Reshaping a minibinder against a bacterial SnoaL-like protein

The binder covered a largely hydrophobic surface of its target, a bacterial SnoaL-like domain-containing protein, running from a pocket rich in aromatic side chains to the neighboring helices. All structures were computer models, and every effect on binding was predicted from them, not measured.

Target sequence: MKTLFITFLMITSLNINAQEMNDLFNIQQTISKLFVSTDNRNWNDIENLFTPKVTLDYSSMNHNPATELSPTDITSAWKTVLPGFTHTHHQIGNFITKIKGNKAHSFCYGTATHYLKNENGNIWTVVGSYDFDLVKVNNLWKISSMTFNYQYQDGNTKLIEQAIQNVTSK

Starting binder, a short loop followed by three helices: MIFIQAMLSHIAENASPDERREMIEFLRRLIRQVEKKGDSPENRAMISVLRPALAAVEAAAEESQ

Backbone model:
Amino acid sequence: MKTLFITFLMITSLNINAQEMNDLFNIQQTISKLFVSTDNRNWNDIENLFTPKVTLDYSSMNHNPATELSPTDITSAWKTVLPGFTHTHHQIGNFITKIKGNKAHSFCYGTATHYLKNENGNIWTVVGSYDFDLVKVNNLWKISSMTFNYQYQDGNTKLIEQAIQNVTSK
Amino acid sequence: MIFIQAMLSHIAENASPDERREMIEFLRRLIRQVEKKGDSPENRAMISVLRPALAAVEAAAEESQ
């Protein structure tokens, strides 16, 4: 009896630790897939990473309060600009993730590089960090909130205008 | 990640008065181009992004005066 009870407690502790490591891995996969799918223009894949209602906070750039959007609202907005670049590349890292049950918060660094051939410079880069809130729904981690914390930008800021024009002209 | 309204607002806030005027003219021209293409879901989505972006850049220009 005593040996079986101690063995049960040890197995239970190992399973709890494995679940937390699995959750940590899957949260970082969800966030990484957001940026990779965005750079590949995989709109349906992007939409599947969010909850049906998403809080979006870019107040560090525009000083406006956070807004609530659907995944299709988000992708519809991105379709107006992202395909106008030849390439976009989001590099993320330095994850700090905290998990509490079926909810999580994840911080990461993010650098977004935009490429478009232009006589005044081909590169526009935006640097900052993200704060994500996530919820576990049907064993999948979905993003319920995304905050961008702007730090700086560099390069040819006119490329965004050219990218929008490229989309508009199609 | 790009949010056109946020990016353009921030760029305009840090731009010269001449650069802000050019951004306003650019956005007004784009809105006219999209309106000329007629009514469609794609064109409505573009207008729904461009009009708030224009308003944000206009507000940034007024605050700088």
């Amino acid at each position: 009896m005593k040996t079986l009870f101690i063995t049960f407690l040890m197995i239970t502790s190992l399973n709890i630790n494995a679940q937390e490591m699995n959750d940590l891995f899957n949260i970082q996969q969800t966030i990484s897939k957001l940026f990779v799918s965005t750079d590949n223009r995989n709109w349906n894949d992007i939409e599947n990473l969010f909850t049906p209602k998403v809080t979006l906070d870019y107040s560090s750039m525009n000083h406006n309060p956070a807004t609530e959007l659907s995944p299709t609202d988000i992708t519809s907005a991105w379709k107006t600009v992202l395909p106008g670049f030849t390439h976009t590349h989001h590099q993320i890292g330095n994850f700090i993730t905290k998990i509490k049950g079926n909810k999580a918060h994840s911080f990461c660094y993010g650098t977004a590089t935009h490429y478009l051939k232009n006589e005044n410079g081909n590169i526009w880069t935006v640097v900052g960090s993200y704060d994500f809130d996530l919820v576990k729904v049907n064993n999948l981690w979905k993003i319920s909130s995304m905050t961008f914390n702007y730090q700086y930008q560099d390069g040819n800021t006119k490329l965004i205008e050219q990218a929008i024009q490229n989309v508009t002209s199609k | 990640m790009i949010f056109i309204q946020a990016m353009l607002s921030h760029i305009a806030e840090n731009a010269s008065p001449d650069e802000r005027r050019e951004m306003i003219e650019f956005l007004r021209r784009l809105i006219r181009q999209v309106e000329k293409k007629g009514d469609s879901p794609e064109n409505r989505a573009m207008i729904s992004v461009l009009r708030p972006a224009l308003a944000a850049v206009e507000a940034a220009a007024e605050e700088s005066q």

Each step altered the best design so far, called the template. Swaps were carried forward only when they produced a new template.

The first step, Leu8Val, changed a first-helix residue that rested on target Ile160. In this variant, the predicted interaction was greatly weakened. Valine only grazed that isoleucine, probably because it was too short.

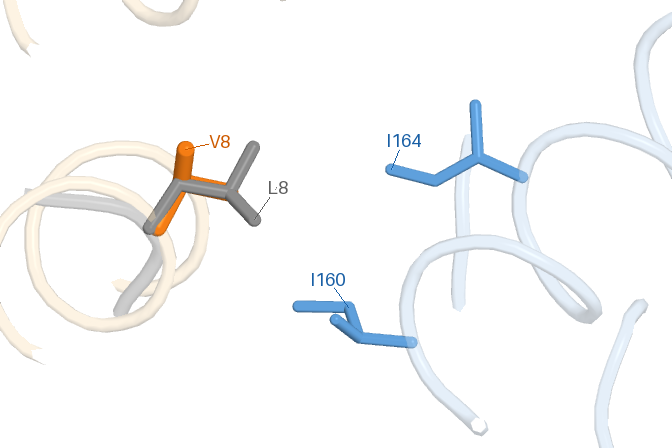
Leu8Val beside target Ile160 and Ile164, with the old side chain gray, the new orange and target residues blue. Only one of the repeated predictions is pictured each time, with dashes for its possible hydrogen bonds; the text goes by what most predictions agree on, which may be fewer bonds.

Next came Met1Val, Phe3Tyr and Met23Lys together. In the binder's loop, Met1 touched target Phe35, Thr38 and Trp78 and made backbone hydrogen bonds to target Tyr58 and Tyr130. Binder Phe3 met target Tyr58, while second-helix Met23 brushed target Glu161. The modelled interface was worse than the template's. The new tyrosine hydrogen-bonded to target His114 and the lysine paired with target Glu161, but valine lost the pocket contacts, perhaps outweighing both gains.

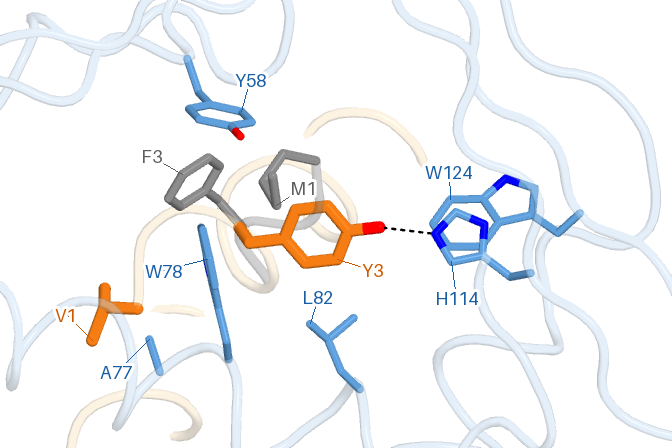
Met1Val and Phe3Tyr near target Tyr58, Trp78 and His114, with the old binder overlaid on the new pose.

Leu8Phe again replaced the leucine lying on target Ile160. This swap greatly strengthened predicted binding and gave a new template. The ring reached target Ile160, Glu161 and Ile164, suggesting that a larger nonpolar side chain covered this helix face better.

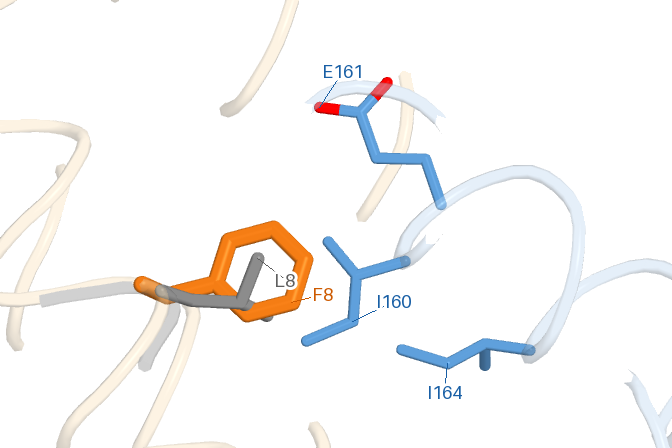
Leu8Phe beside target Ile160, Glu161 and Ile164.

Met1Arg replaced the methionine tucked against target Phe35, Thr38, Trp78 and Tyr130. The computed interaction was much weaker. Arginine found no stable partner and binder Ile2 lost packing, probably because the pocket could not bury a charge.

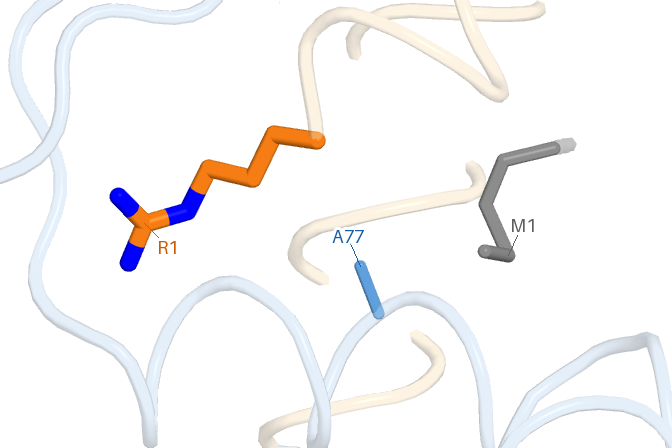
Met1Arg near target Ala77, with the old binder overlaid on the new pose.

Met1Ser put a small polar residue in place of the same pocket methionine. Its predicted interface was far worse than the template's. Serine merely skimmed target Ala77, and presumably lacked the length and greasiness to anchor the loop.

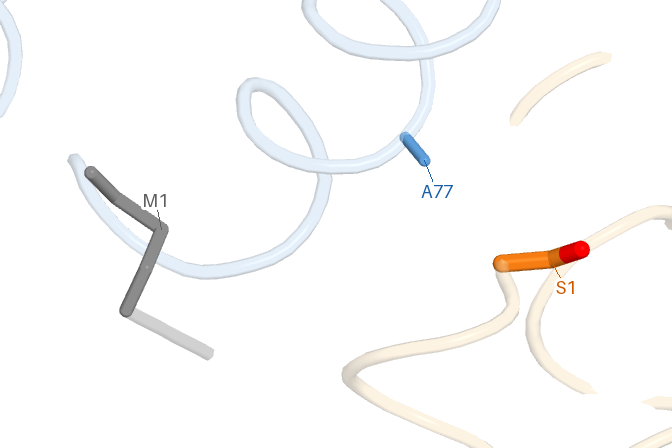
Met1Ser near target Ala77, with the old binder overlaid on the new pose.

Val49Phe enlarged a third-helix residue that touched target Ala77. The swap sharply weakened modelled binding. The ring added target Ser76 and Thr80, but binder Met1 lost pocket contacts, as though bulk here had levered the loop out of place.

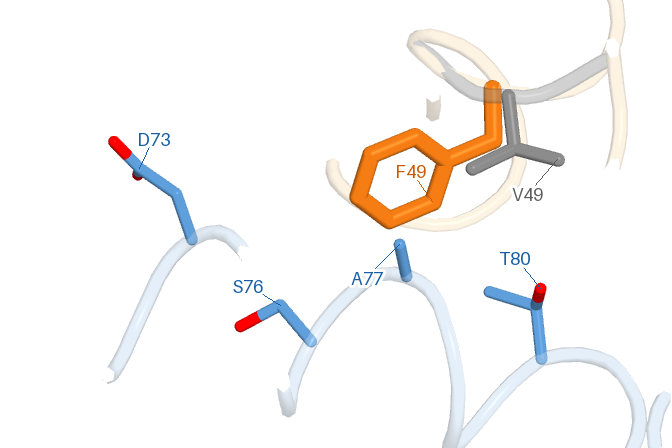
Val49Phe beside target Ser76, Ala77 and Thr80.

Met23Trp altered the second-helix residue that only just reached target Glu161. In this variant, the predicted interaction was greatly weakened. Tryptophan lay against target Ile160 and Glu161, yet binder Met1 again lost contacts. A local gain apparently cost the fit elsewhere.

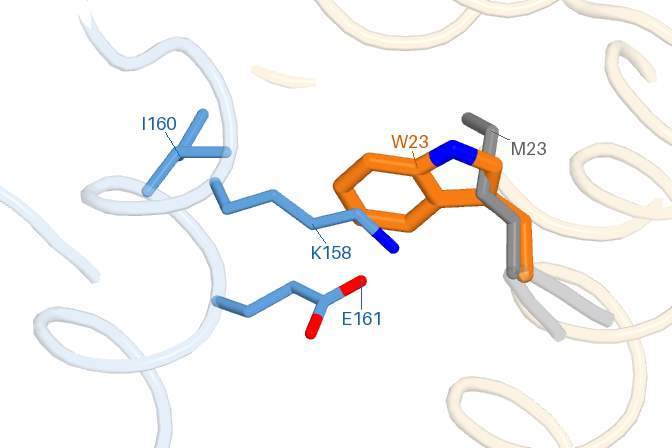
Met23Trp beside target Lys158, Ile160 and Glu161.

Met1Gln exchanged the methionine beside target Phe35 and Trp78 for an amide of similar length. The computed interface was worse than the template's. Glutamine left the pocket and only grazed target Ala77, implying that length could not substitute for hydrophobicity.

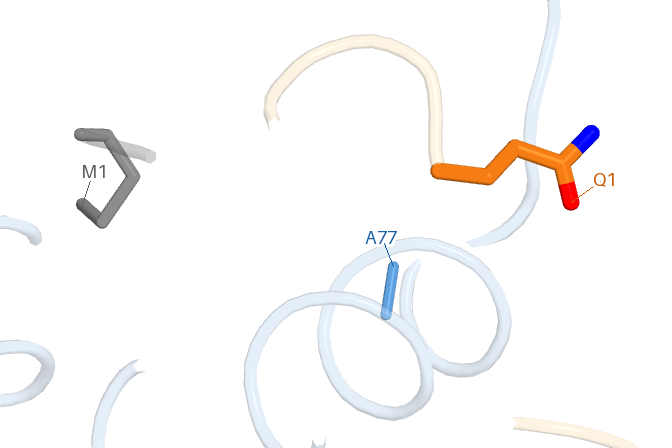
Met1Gln near target Ala77, with the old binder overlaid on the new pose.

Ile2Phe changed a loop residue nestled among target Val81, Leu82, Phe85, His114 and Trp124, with a backbone hydrogen bond to target Trp78. The swap weakened predicted binding. The ring moved to target Tyr58, Met61, Val126 and Phe148, probably because it did not fit the isoleucine's niche.

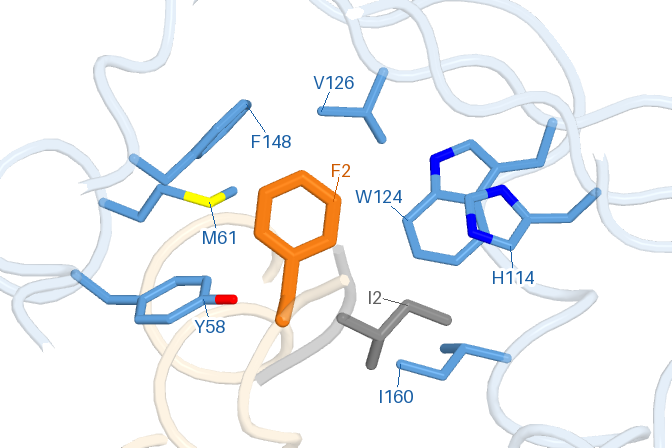
Ile2Phe among target Tyr58, Met61, Val126 and Phe148.

Phe26Arg replaced a second-helix ring lying on target Glu161. The modelled interaction was essentially preserved, and the template stayed. Arginine formed a salt bridge with that glutamate, but binder Glu22 lost its own with target Lys158, so the changes may have cancelled.

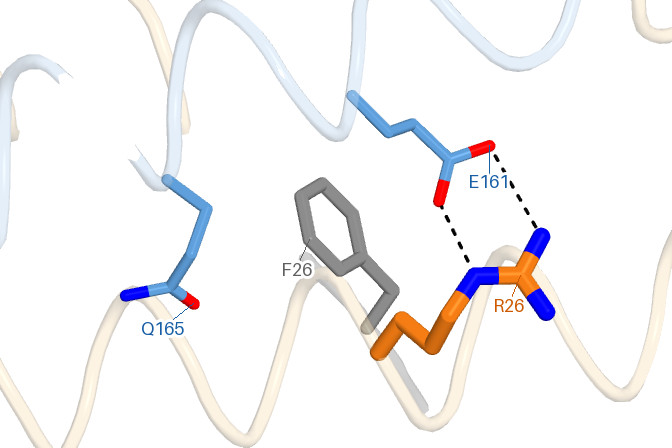
Phe26Arg beside target Glu161 and Gln165.

The following step joined Phe26Arg with Glu13Asn and Lys37Gln. Binder Glu13 had hydrogen-bonded to target His63, and binder Lys37 to the backbone of target Thr168 and Lys170. The predicted interface was worse than the template's. The arginine's salt bridge formed again, but asparagine had no lasting contact, glutamine held only target Thr168, and binder Met1 lost its hydrogen bonds. Any of these losses could have contributed.

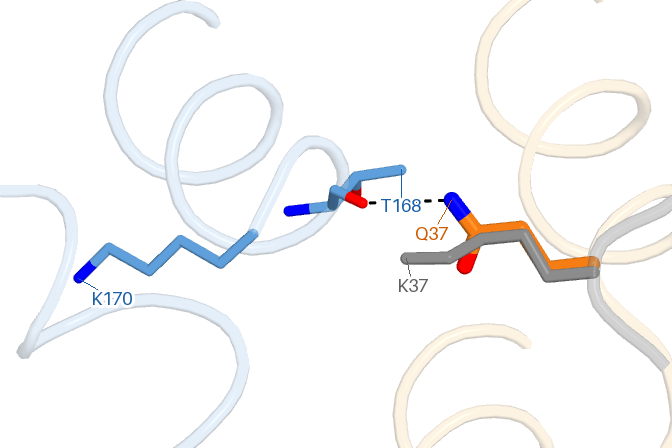
Lys37Gln beside target Thr168 and Lys170.

Ile2Leu, Phe8Met and Leu30Pro changed the pocket isoleucine, the ring over target Ile160, and a second-helix leucine touching target Ile164, Gln165 and Thr168. Together they greatly weakened computed binding. The new leucine shifted to target Leu69 and Ala77, and methionine kept only target Ile160. Proline may also have strained its helix, though the effects could not be separated.

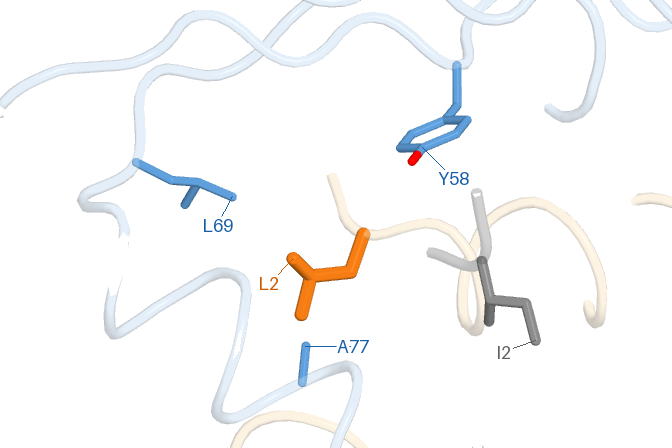
Ile2Leu near target Tyr58, Leu69 and Ala77, with the old binder overlaid on the new pose.

Met23Gln revisited the methionine at the fringe of target Glu161. The predicted interaction was strengthened, and this variant became the template. Glutamine made the same faint contact, while binder Val49 gained target Thr80. The contacts did not clearly explain the improvement.

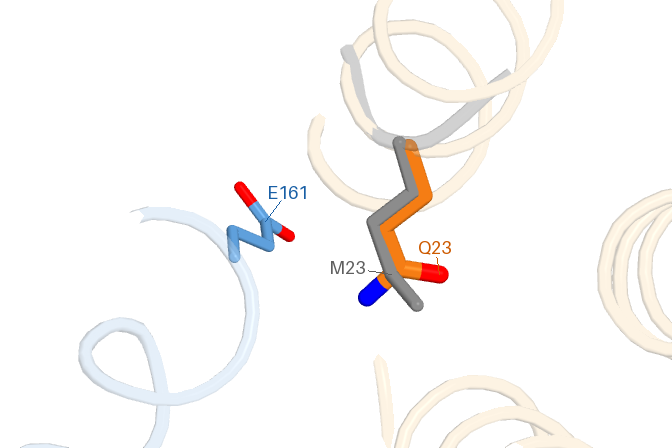
Met23Gln beside target Glu161.

Ile2Tyr, Phe8Tyr and Leu30Gln brought polar groups to the pocket isoleucine's position and to two others that covered target Ile164. The modelled interface was far worse than the template's. Binder Tyr2 moved to target Leu69 and Ala77, and binder Tyr8 scarcely met the target helix, although glutamine hydrogen-bonded to target Thr168. Lost hydrophobic packing was a plausible shared cause.

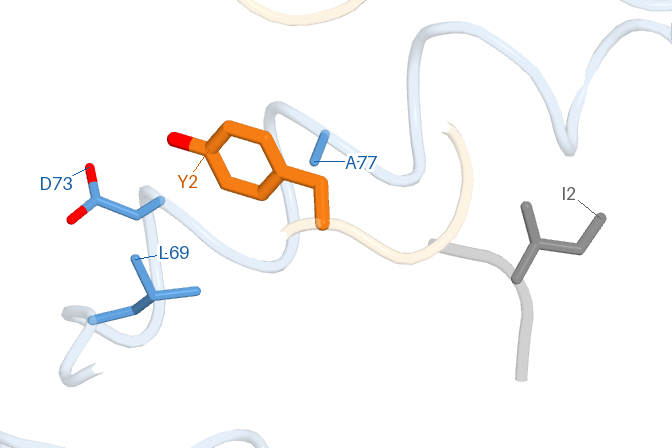
Ile2Tyr near target Leu69, Asp73 and Ala77, with the old binder overlaid on the new pose.

Phe3Trp, Ile4Val and Gln5Glu altered adjacent residues. The phenylalanine had touched target Leu56 and Tyr58, the isoleucine target Val81 and Ile164, and the glutamine target Asn62. The swaps strengthened predicted binding, and all three entered the template. Tryptophan added target Leu69, Ile74, Ala77 and Trp78, while the other two kept their partners. Fuller nonpolar packing may have helped, but none of these swaps was tested alone.

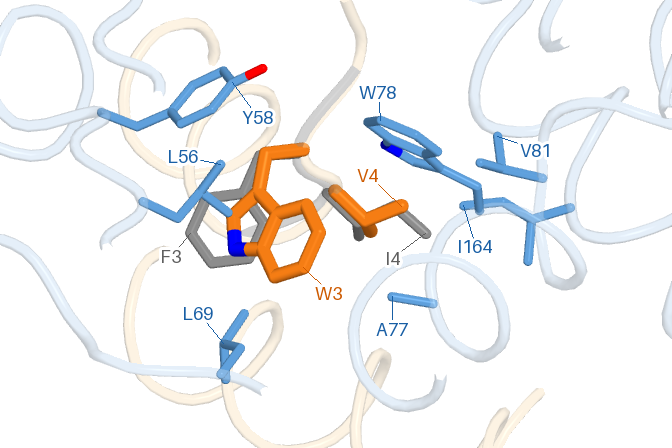
Phe3Trp and Ile4Val among target Leu56, Tyr58, Leu69, Trp78, Val81 and Ile164.

Met1Trp, Phe8Lys and Glu22Asp replaced the pocket methionine, the ring on target Ile160 and Ile164, and the salt-bridge partner of target Lys158. The computed interaction was greatly weakened. The binder could not be placed reliably, so crowding in the pocket and charge on a nonpolar patch remained guesses.

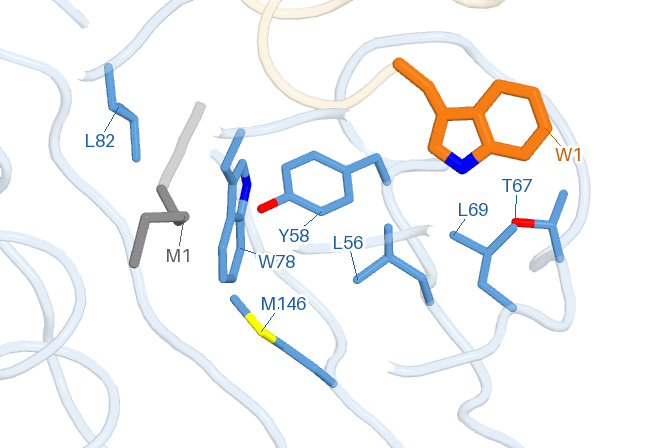
Met1Trp near target Tyr58, Trp78 and Met146, with the variant overlaid on the earlier design's pose.

Ile2Asn, Met7Gly and Lys37Leu changed the pocket isoleucine, a first-helix methionine against target Met61, Trp124 and Ile160, and the lysine bonded to the target's backbone. The predicted interface was far worse than the template's. Asparagine moved to target Ala77, and glycine and leucine made only glancing contacts. Losses of packing and hydrogen bonds probably added up.

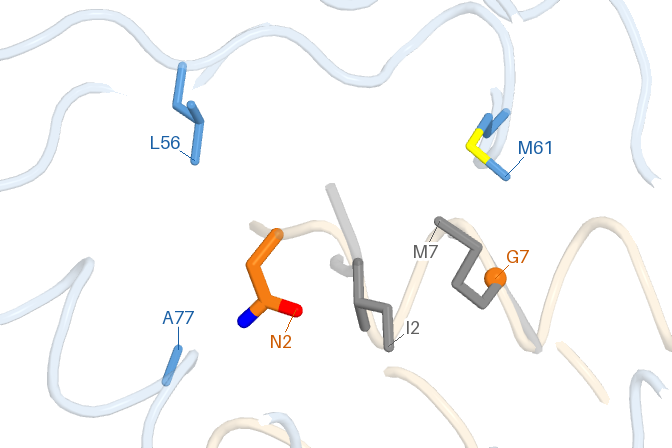
Ile2Asn and Met7Gly near target Leu56, Met61 and Ala77, with the old binder overlaid on the new pose.

Phe8Asn alone removed the ring spanning target Ile160, Glu161 and Ile164. The swap severely weakened modelled binding. No dependable bound arrangement emerged, consistent with a need for a large nonpolar side chain here.

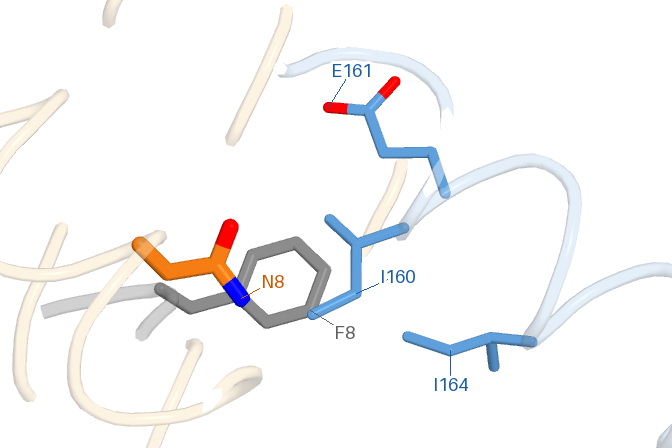
Phe8Asn with target Ile160, Glu161 and Ile164.

Leu30Ser shortened the residue lying on target Ile164, Gln165 and Thr168. The predicted interaction was about the same, and the template was retained. Serine only brushed target Gln165, but binder Phe26 and Leu50 picked up target Ile164, perhaps compensating.

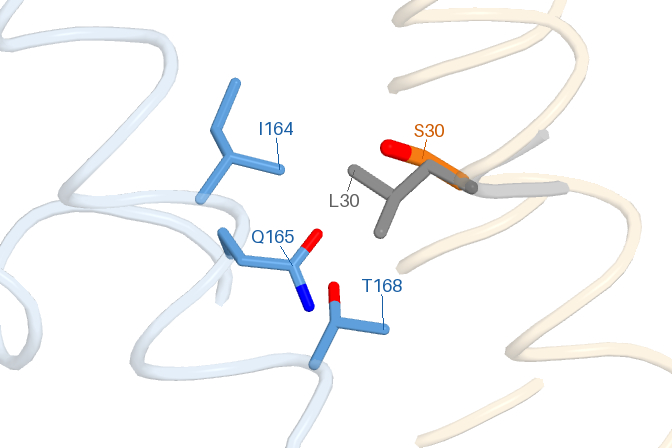
Leu30Ser beside target Ile164, Gln165 and Thr168.

The best design carried Phe3Trp, Ile4Val, Gln5Glu, Leu8Phe and Met23Gln. Its interface was modelled with confidence and predicted to be far better than that of the start.

Final sequence: MIWVEAMFSHIAENASPDERREQIEFLRRLIRQVEKKGDSPENRAMISVLRPALAAVEAAAEESQ

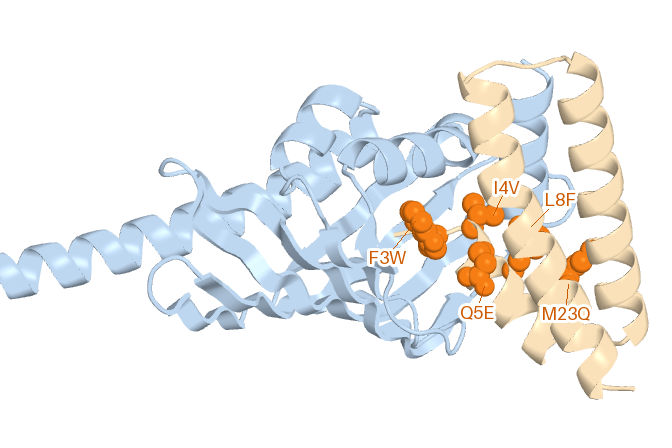
The final complex, with the target pale blue, the binder pale orange and the changed side chains as orange spheres.

The predictions favored a hydrophobic loop seated in the target's pocket: slender methionine at binder position 1, isoleucine at 2, and tryptophan at 3, the last tested only alongside Val4 and Glu5. They also favored phenylalanine at position 8, covering target Ile160 and Ile164. At the edge, glutamine was preferred at binder position 23, while 26 tolerated arginine and 30 tolerated serine.

The models disfavored every replacement tried at binder positions 1 and 2, smaller or polar residues at 8, and bulky rings at 23 and 49. Extra contacts elsewhere did not pay off when the loop lost its hold on the pocket.